Side-chain swaps in a nanobody against Nonlabens thioredoxin

The target is thioredoxin from Nonlabens, possibly a single domain of it: MSKFGELINTEKPVLLSFFTEWNEESQSMQDILKNVAATLGDQAKVIKINVDKNVELSNALRIKTLPTFILYKSGEMMWRQSGIQDGNALVTLLQQYS

The starting nanobody, numbered sequentially rather than by an antibody scheme, was: EVQLVESGGGLVQPGGSLRLSCAASGVTFRVPGVGWFRQAPGKGREFVATHDLNRNKDRTNYADSVKGRFTISRDNAGNSVYLQMNSLRAEDTAVYYCLFEARIEDLGEIFANYWGQGTQVTVSS

Here is the predicted structure of the unmutated complex.
Amino acid sequence: MSKFGELINTEKPVLLSFFTEWNEESQSMQDILKNVAATLGDQAKVIKINVDKNVELSNALRIKTLPTFILYKSGEMMWRQSGIQDGNALVTLLQQYS
Amino acid sequence: EVQLVESGGGLVQPGGSLRLSCAASGVTFRVPGVGWFRQAPGKGREFVATHDLNRNKDRTNYADSVKGRFTISRDNAGNSVYLQMNSLRAEDTAVYYCLFEARIEDLGEIFANYWGQGTQVTVSS
């Protein structure tokens, strides 16, 4: 099992956030994601992935626009959305899968 | 393994000052984000201050309730973060947690949030 596979194959929900240093919309999510992580505590994992440094993974997941968010639980993709997301909506989503 | 230890909390009178410290171990590379959050009894964890490194521009953000009174800083090596708290008020009473956004492993840049155990700050006359 790959290292990435181990990361997403947990009972806790794992929210992946794909970003680049050059993309302003994905950068604008930085503080929101910290607040989401703080609110959920150990109920969920919030993980940020630099697309430029993870090209094979990003291509395999067909990351086309940024930001993109993917929710995994027990290795299964449960939800995916591109574009700016509301922090409260992300908290509610992650709580559903906690 | 990343471990964070907060220190510097305590009991202080209104108008007083405290300096919180957070020391990280197990951090191998650049830490793009650090911050402080706090939690008062019976409430959720709330944002206090963050400092984020970006390719061309660092960002520092403060909650409106602490602007002008609190200052976040980090050391040159990036393994410690600090919160200088001046003009303390009763409503600043909370457990303060530091946050490091640190690399999980060296296969690219994949980052997780790591939290300390917290340090109590009590502002009471």

All structures and binding outcomes here are computed predictions, with no measurements behind them.

In the first trial, the binder variant N54S/E101V was predicted to recognize the target about as well as the starting design, which remained the baseline. The binder's N54, in CDR2, had hydrogen-bonded to target Q27, and its E101, in CDR3, had formed a salt bridge with target K48. Serine kept no steady contact and valine only grazed target K34 and K48, so neither original interaction seemed essential here.

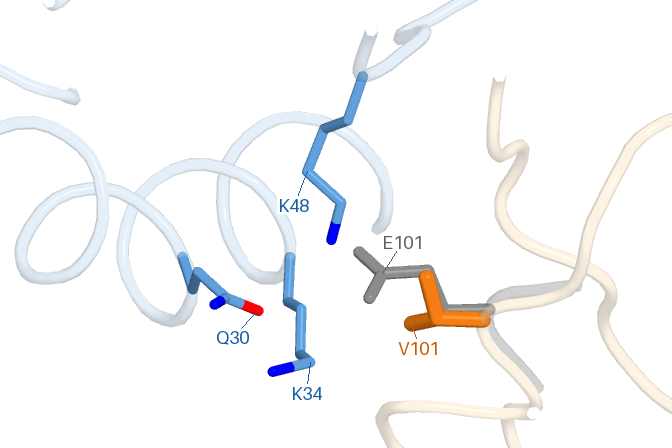
E101V near target Q30, K34 and K48, with the old side chain gray, the new one orange and target residues blue. The close-ups each come from a single predicted structure, whose polar contacts are dashed; a bond that most other predictions lack is treated as absent in the text.

Taken together, G33Y/R59D appeared to disfavor predicted binding heavily. Tyrosine at CDR1 position 33 lay against target K34, which glycine had only brushed. In CDR2, aspartate lost the arginine's faint contact with target Q30, and the binder's R55 left target E21. Added bulk or the reversed charge may have shifted the binder.

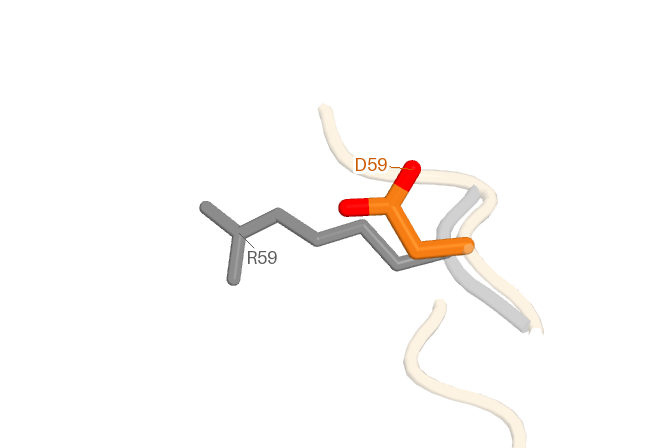
R59D, with the old binder laid onto the new pose and no target residue close enough to draw.

L107P/E109P was predicted to be far weaker than the baseline, and the variant could not be placed reliably. In CDR3, L107 had rested on target K3, while E109 had made a backbone-to-backbone hydrogen bond with N50 in a target strand. Proline has no backbone NH and restricts the chain's shape, so it may have disrupted that pairing.

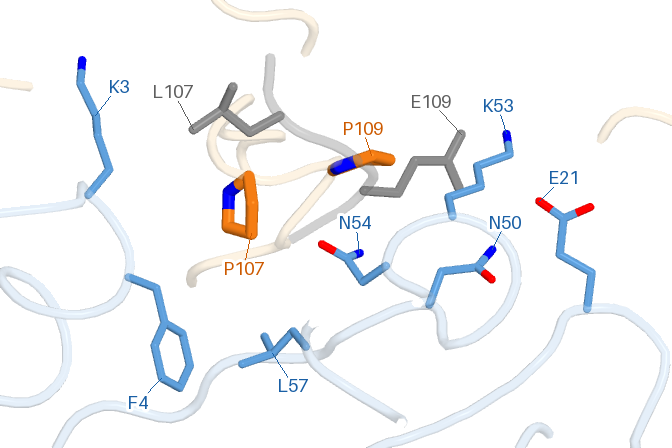
L107P/E109P with target K3, F4, E21, N50, K53, N54 and L57.

In the I104L/F111Y variant, predicted recognition was about equal to that of the baseline, which was retained. Both swaps were conservative changes in CDR3. Leucine still met target L7, and tyrosine kept the contact with target F19 and the backbone bond to target K48.

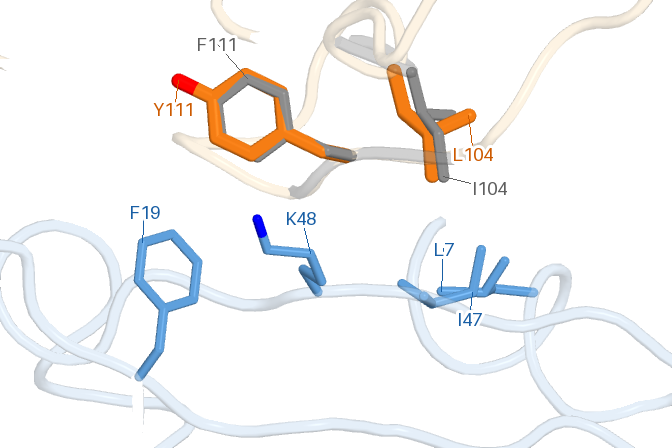
I104L/F111Y with target L7, F19, I47 and K48.

As a pair, L107F/I110P appeared highly unfavorable for predicted binding, and no dependable pose emerged. The binder's I110 had nestled against target I49 and N54, between the two CDR3 residues that paired with the target strand. Proline could have distorted this stretch, although the bulkier phenylalanine might also have fitted poorly by target K3.

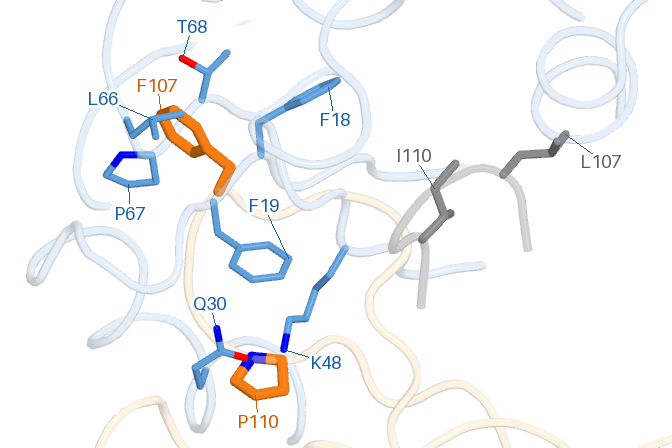
L107F/I110P, laid onto the earlier design's pose, with target F18, F19, Q30, K48, L66, P67 and T68.

Against the baseline, G33R/E105L came out far weaker in prediction, with its position on the target uncertain. The binder's G33 and E105 had only skimmed target K34 and K3, respectively, so lost contacts explain little. A long, positive arginine beside a lysine is one plausible difficulty.

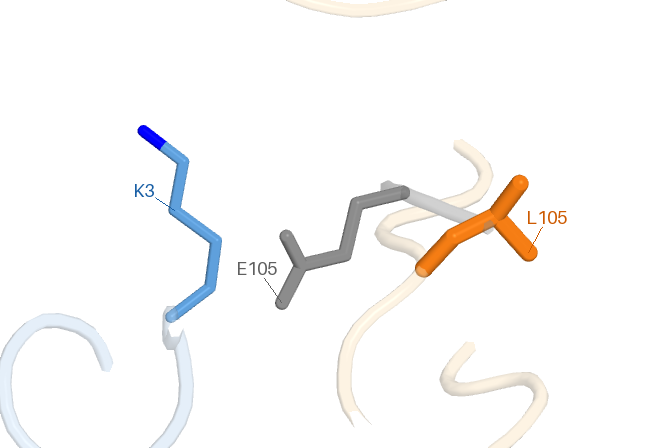
E105L near target K3.

In the G108P/I110V variant, predicted recognition improved, and it became the baseline. Proline at CDR3 position 108 made a backbone hydrogen bond to target N54, taking over from the binder's E109. The smaller valine still met target I49 but no longer reached target N54. Proline may have steadied the loop, or valine, which suits extended backbones, may have fitted better.

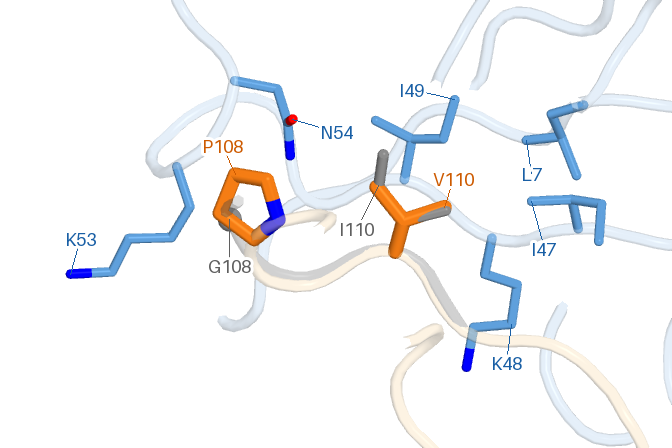
G108P/I110V with target L7, I47, K48, I49, K53 and N54.

Together, I104T/E109A appeared to set predicted binding back greatly. Threonine, smaller and more polar than isoleucine, lost hold of target L7. Alanine kept the backbone bond to target N50 and removed a negative charge near target E21, yet the binder's R30 lost its salt bridge to that glutamate. Preserving the strand pairing was apparently not enough.

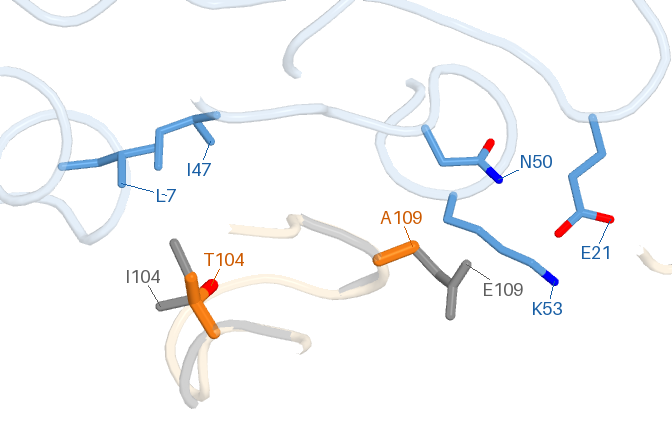
I104T/E109A with target L7, E21, I47, N50 and K53.

D52N/P108E was predicted to be stronger than the baseline and replaced it, with I110V carried along. In CDR2, D52 had formed a salt bridge with target K34 but sat near the like-charged D31 on the same helix. Neutral asparagine hydrogen-bonded to both and lay against target Q30, plausibly relieving repulsion. Glutamate at 108 kept the backbone bond to target N54 and leaned on target K53. Elsewhere, the binder's T50 settled against target D31, its E101 bridged to target K34 and its I104 reached target I47, though its R59 lost a salt bridge to target D31. Either swap could have driven the gain.

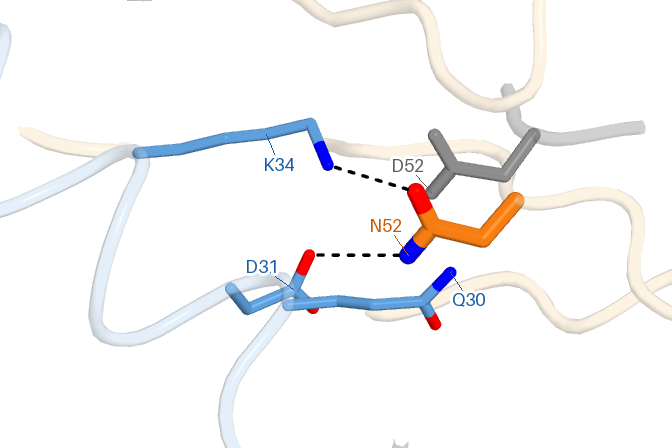
D52N with target Q30, D31 and K34.

In the T50P/E101L variant, predicted recognition was far poorer than in the baseline, and the pose was unresolved. Proline removed the CDR2 hydroxyl that could bond to target D31, and leucine removed the charge that had paired with target K34 and K48. Since valine at 101 had been tolerated in an earlier background, proline is the likelier culprit.

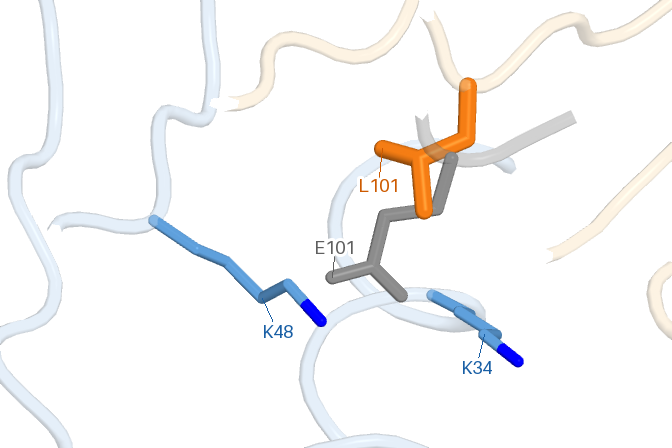
E101L with target K34 and K48.

Taken jointly, T50D/N52R appeared to disfavor predicted binding sharply. Aspartate gained a salt bridge to target K34 but put a negative charge beside target D31. Arginine gave up the asparagine's hydrogen bonds and approached the positive target K48, and the binder's framework residue N61 lost its bond to target D31. Each new charge thus met a like charge, which probably outweighed the gains.

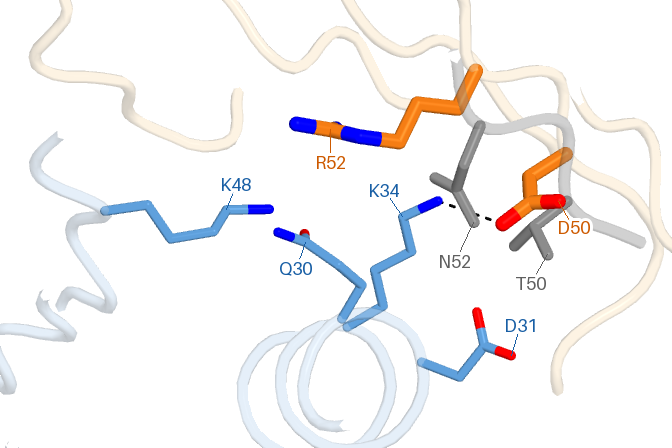
T50D/N52R with target Q30, D31, K34 and K48.

Compared with the baseline, I104R/N113S was predicted to be much weaker. Isoleucine had sat against target L7 and I47, whereas arginine hardly met L7. Serine, also in CDR3, loosened the contact with target A37. Alongside the leucine and threonine variants, this suggested that position 104 suits a sizeable nonpolar side chain.

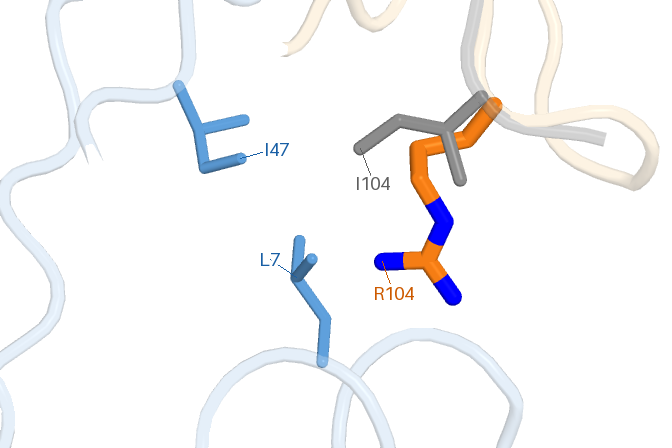
I104R with target L7 and I47.

In the N52V/E109P variant, predicted recognition fell far below the baseline, and no convincing pose was found. Valine's side chain could not hydrogen-bond to target D31 or K34, and proline again interrupted the stretch that paired with target N50. Either change could account for the loss.

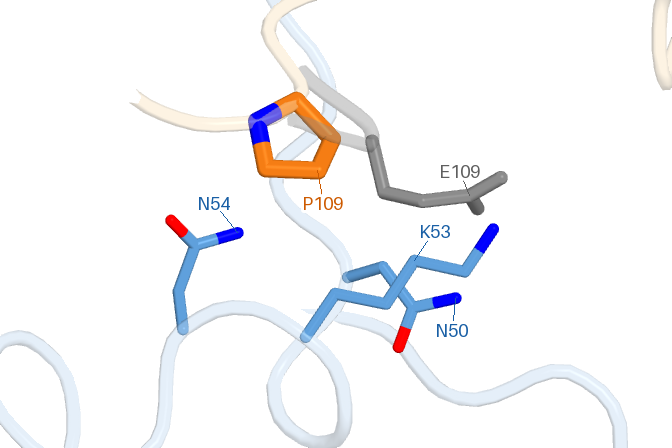
E109P with target N50, K53 and N54.

In combination, G33E/L53N appeared very unfavorable for predicted binding. Glutamate formed a salt bridge with target K34 but also came near target D31, from which the binder's T50 separated. CDR2 position 53 had no lasting target contact before or after. Tyrosine, arginine and glutamate at 33 had all accompanied large setbacks, pointing to limited room whatever the charge.

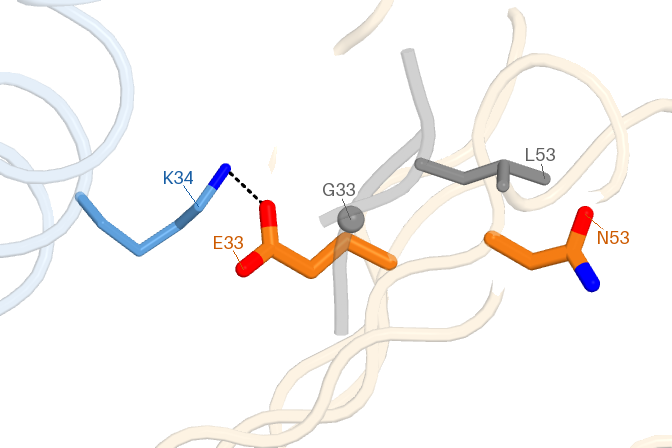
G33E/L53N near target K34.

R30K/R59V was predicted to be weaker than the baseline. Lysine in CDR1 preserved the salt bridge to target E21. Valine lost only a glancing contact with target E24, and the binder's R55 lost its backbone hydrogen bond to target E21. These small changes do not clearly explain the decline.

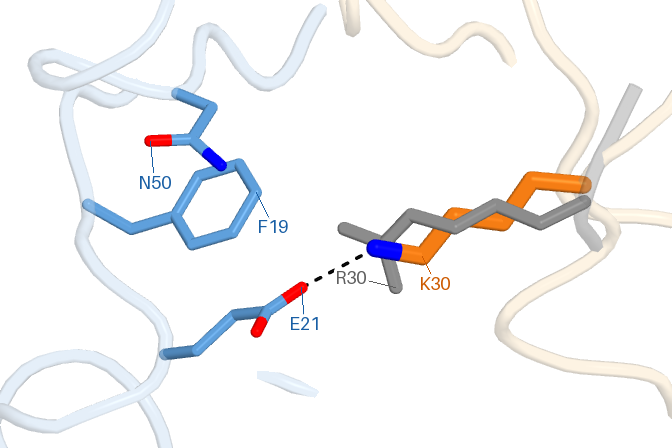
R30K with target F19, E21 and N50.

In the T50I/L99I variant, predicted recognition was much poorer than in the baseline. Isoleucine at 50 traded the hydrogen bond to target D31 for contact with target K34. Isoleucine at CDR3 position 99 kept K34 and added target A38, but the binder's framework residue F37 lost touch with K34. Extra nonpolar contact seemingly could not replace the original fit along this helix.

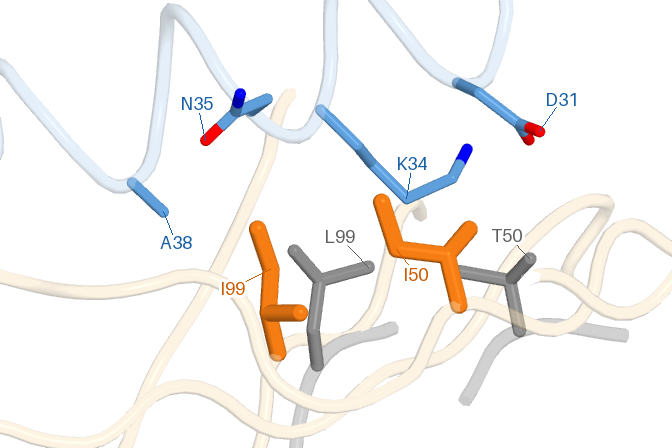
T50I/L99I with target D31, K34, N35 and A38.

Taken together, N52D/R55F appeared to cost predicted binding heavily. Restoring aspartate brought back both the salt bridge to target K34 and the like charge beside target D31. Phenylalanine in CDR2 still touched target E21 but lost the backbone bond to it and the contact with target W22. The result was consistent with a preference for neutral asparagine at 52, without isolating it.

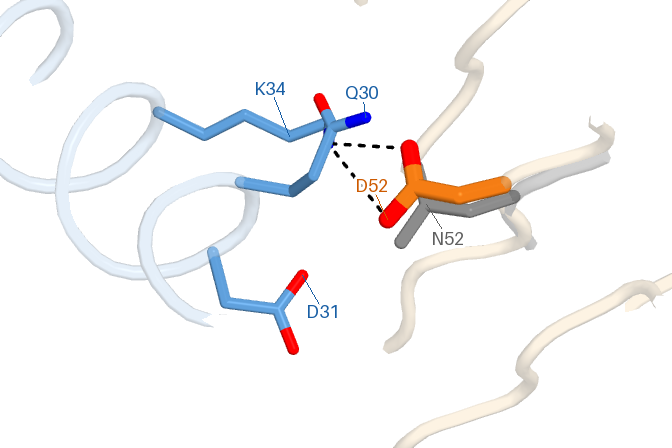
N52D with target Q30, D31 and K34.

Set against the baseline, T50D/E108P was predicted to be far weaker. Proline retained the contacts with target K53 and N54. Aspartate again sat near target D31 and bridged to target K34, while the binder's E101 lost its own bridge to that lysine. Since proline at 108 had belonged to an earlier baseline, aspartate at 50 is the stronger suspect.

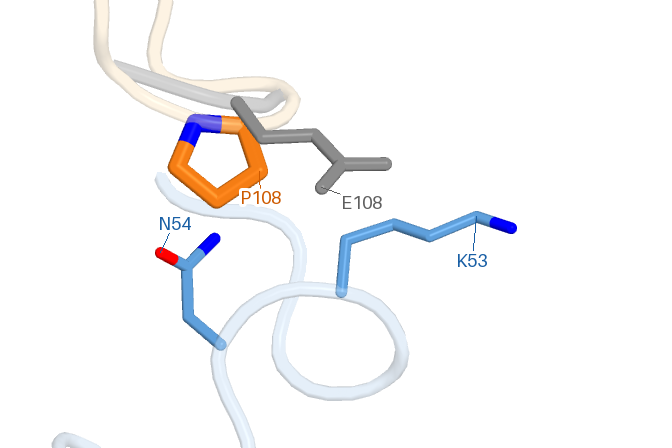
E108P with target K53 and N54.

In the G33A/N54S variant, predicted recognition was poorer than in the baseline. Alanine, like glycine, only brushed target K34, while serine left target Q27 and just grazed target E21. N54S had been tolerated in the first trial, so even a methyl group at 33 may be unwelcome, though the background had changed.

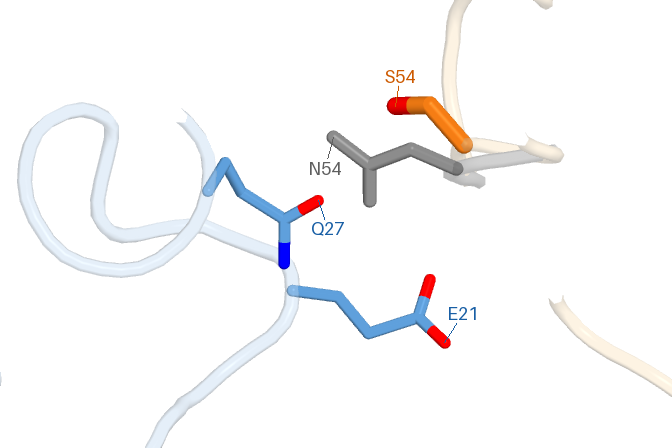
N54S with target E21 and Q27.

The best design overall came from the ninth trial and differed from the start by D52N/G108E/I110V. It was predicted to bind far better than the start, with a confidently modelled interface: EVQLVESGGGLVQPGGSLRLSCAASGVTFRVPGVGWFRQAPGKGREFVATHNLNRNKDRTNYADSVKGRFTISRDNAGNSVYLQMNSLRAEDTAVYYCLFEARIEDLEEVFANYWGQGTQVTVSS

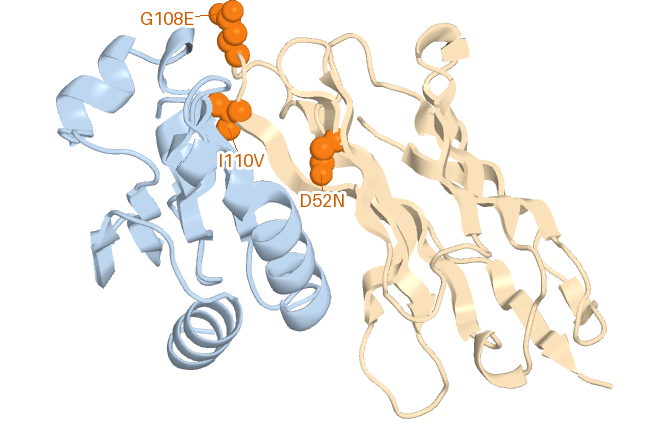
The whole final complex, with the target pale blue, the binder pale orange and side chains that differ from the start as orange spheres.

Because swaps were always paired, preferences at single positions remain inferences. The predictions favor a CDR3 whose backbone at 109 and 111 pairs with target N50 and K48, with an aromatic residue at 111 against target F19, valine at 110 against target I49, and isoleucine or leucine at 104 against target L7. Position 108 accommodated glutamate or proline beside target K53 and N54.

Along the target helix bearing D31 and K34, the predictions favor small, neutral hydrogen-bonding side chains, threonine at 50 and asparagine at 52, with glycine at 33. The binder's F37, R45, L99 and W115 cover the stretch from target K34 to A38, and its R30 and R55 engage target E21. The predictions argue against proline at 50, 109 or 110, polar replacements at 104, bulk at 33, and acidic side chains that reach target K34 at the price of crowding target D31.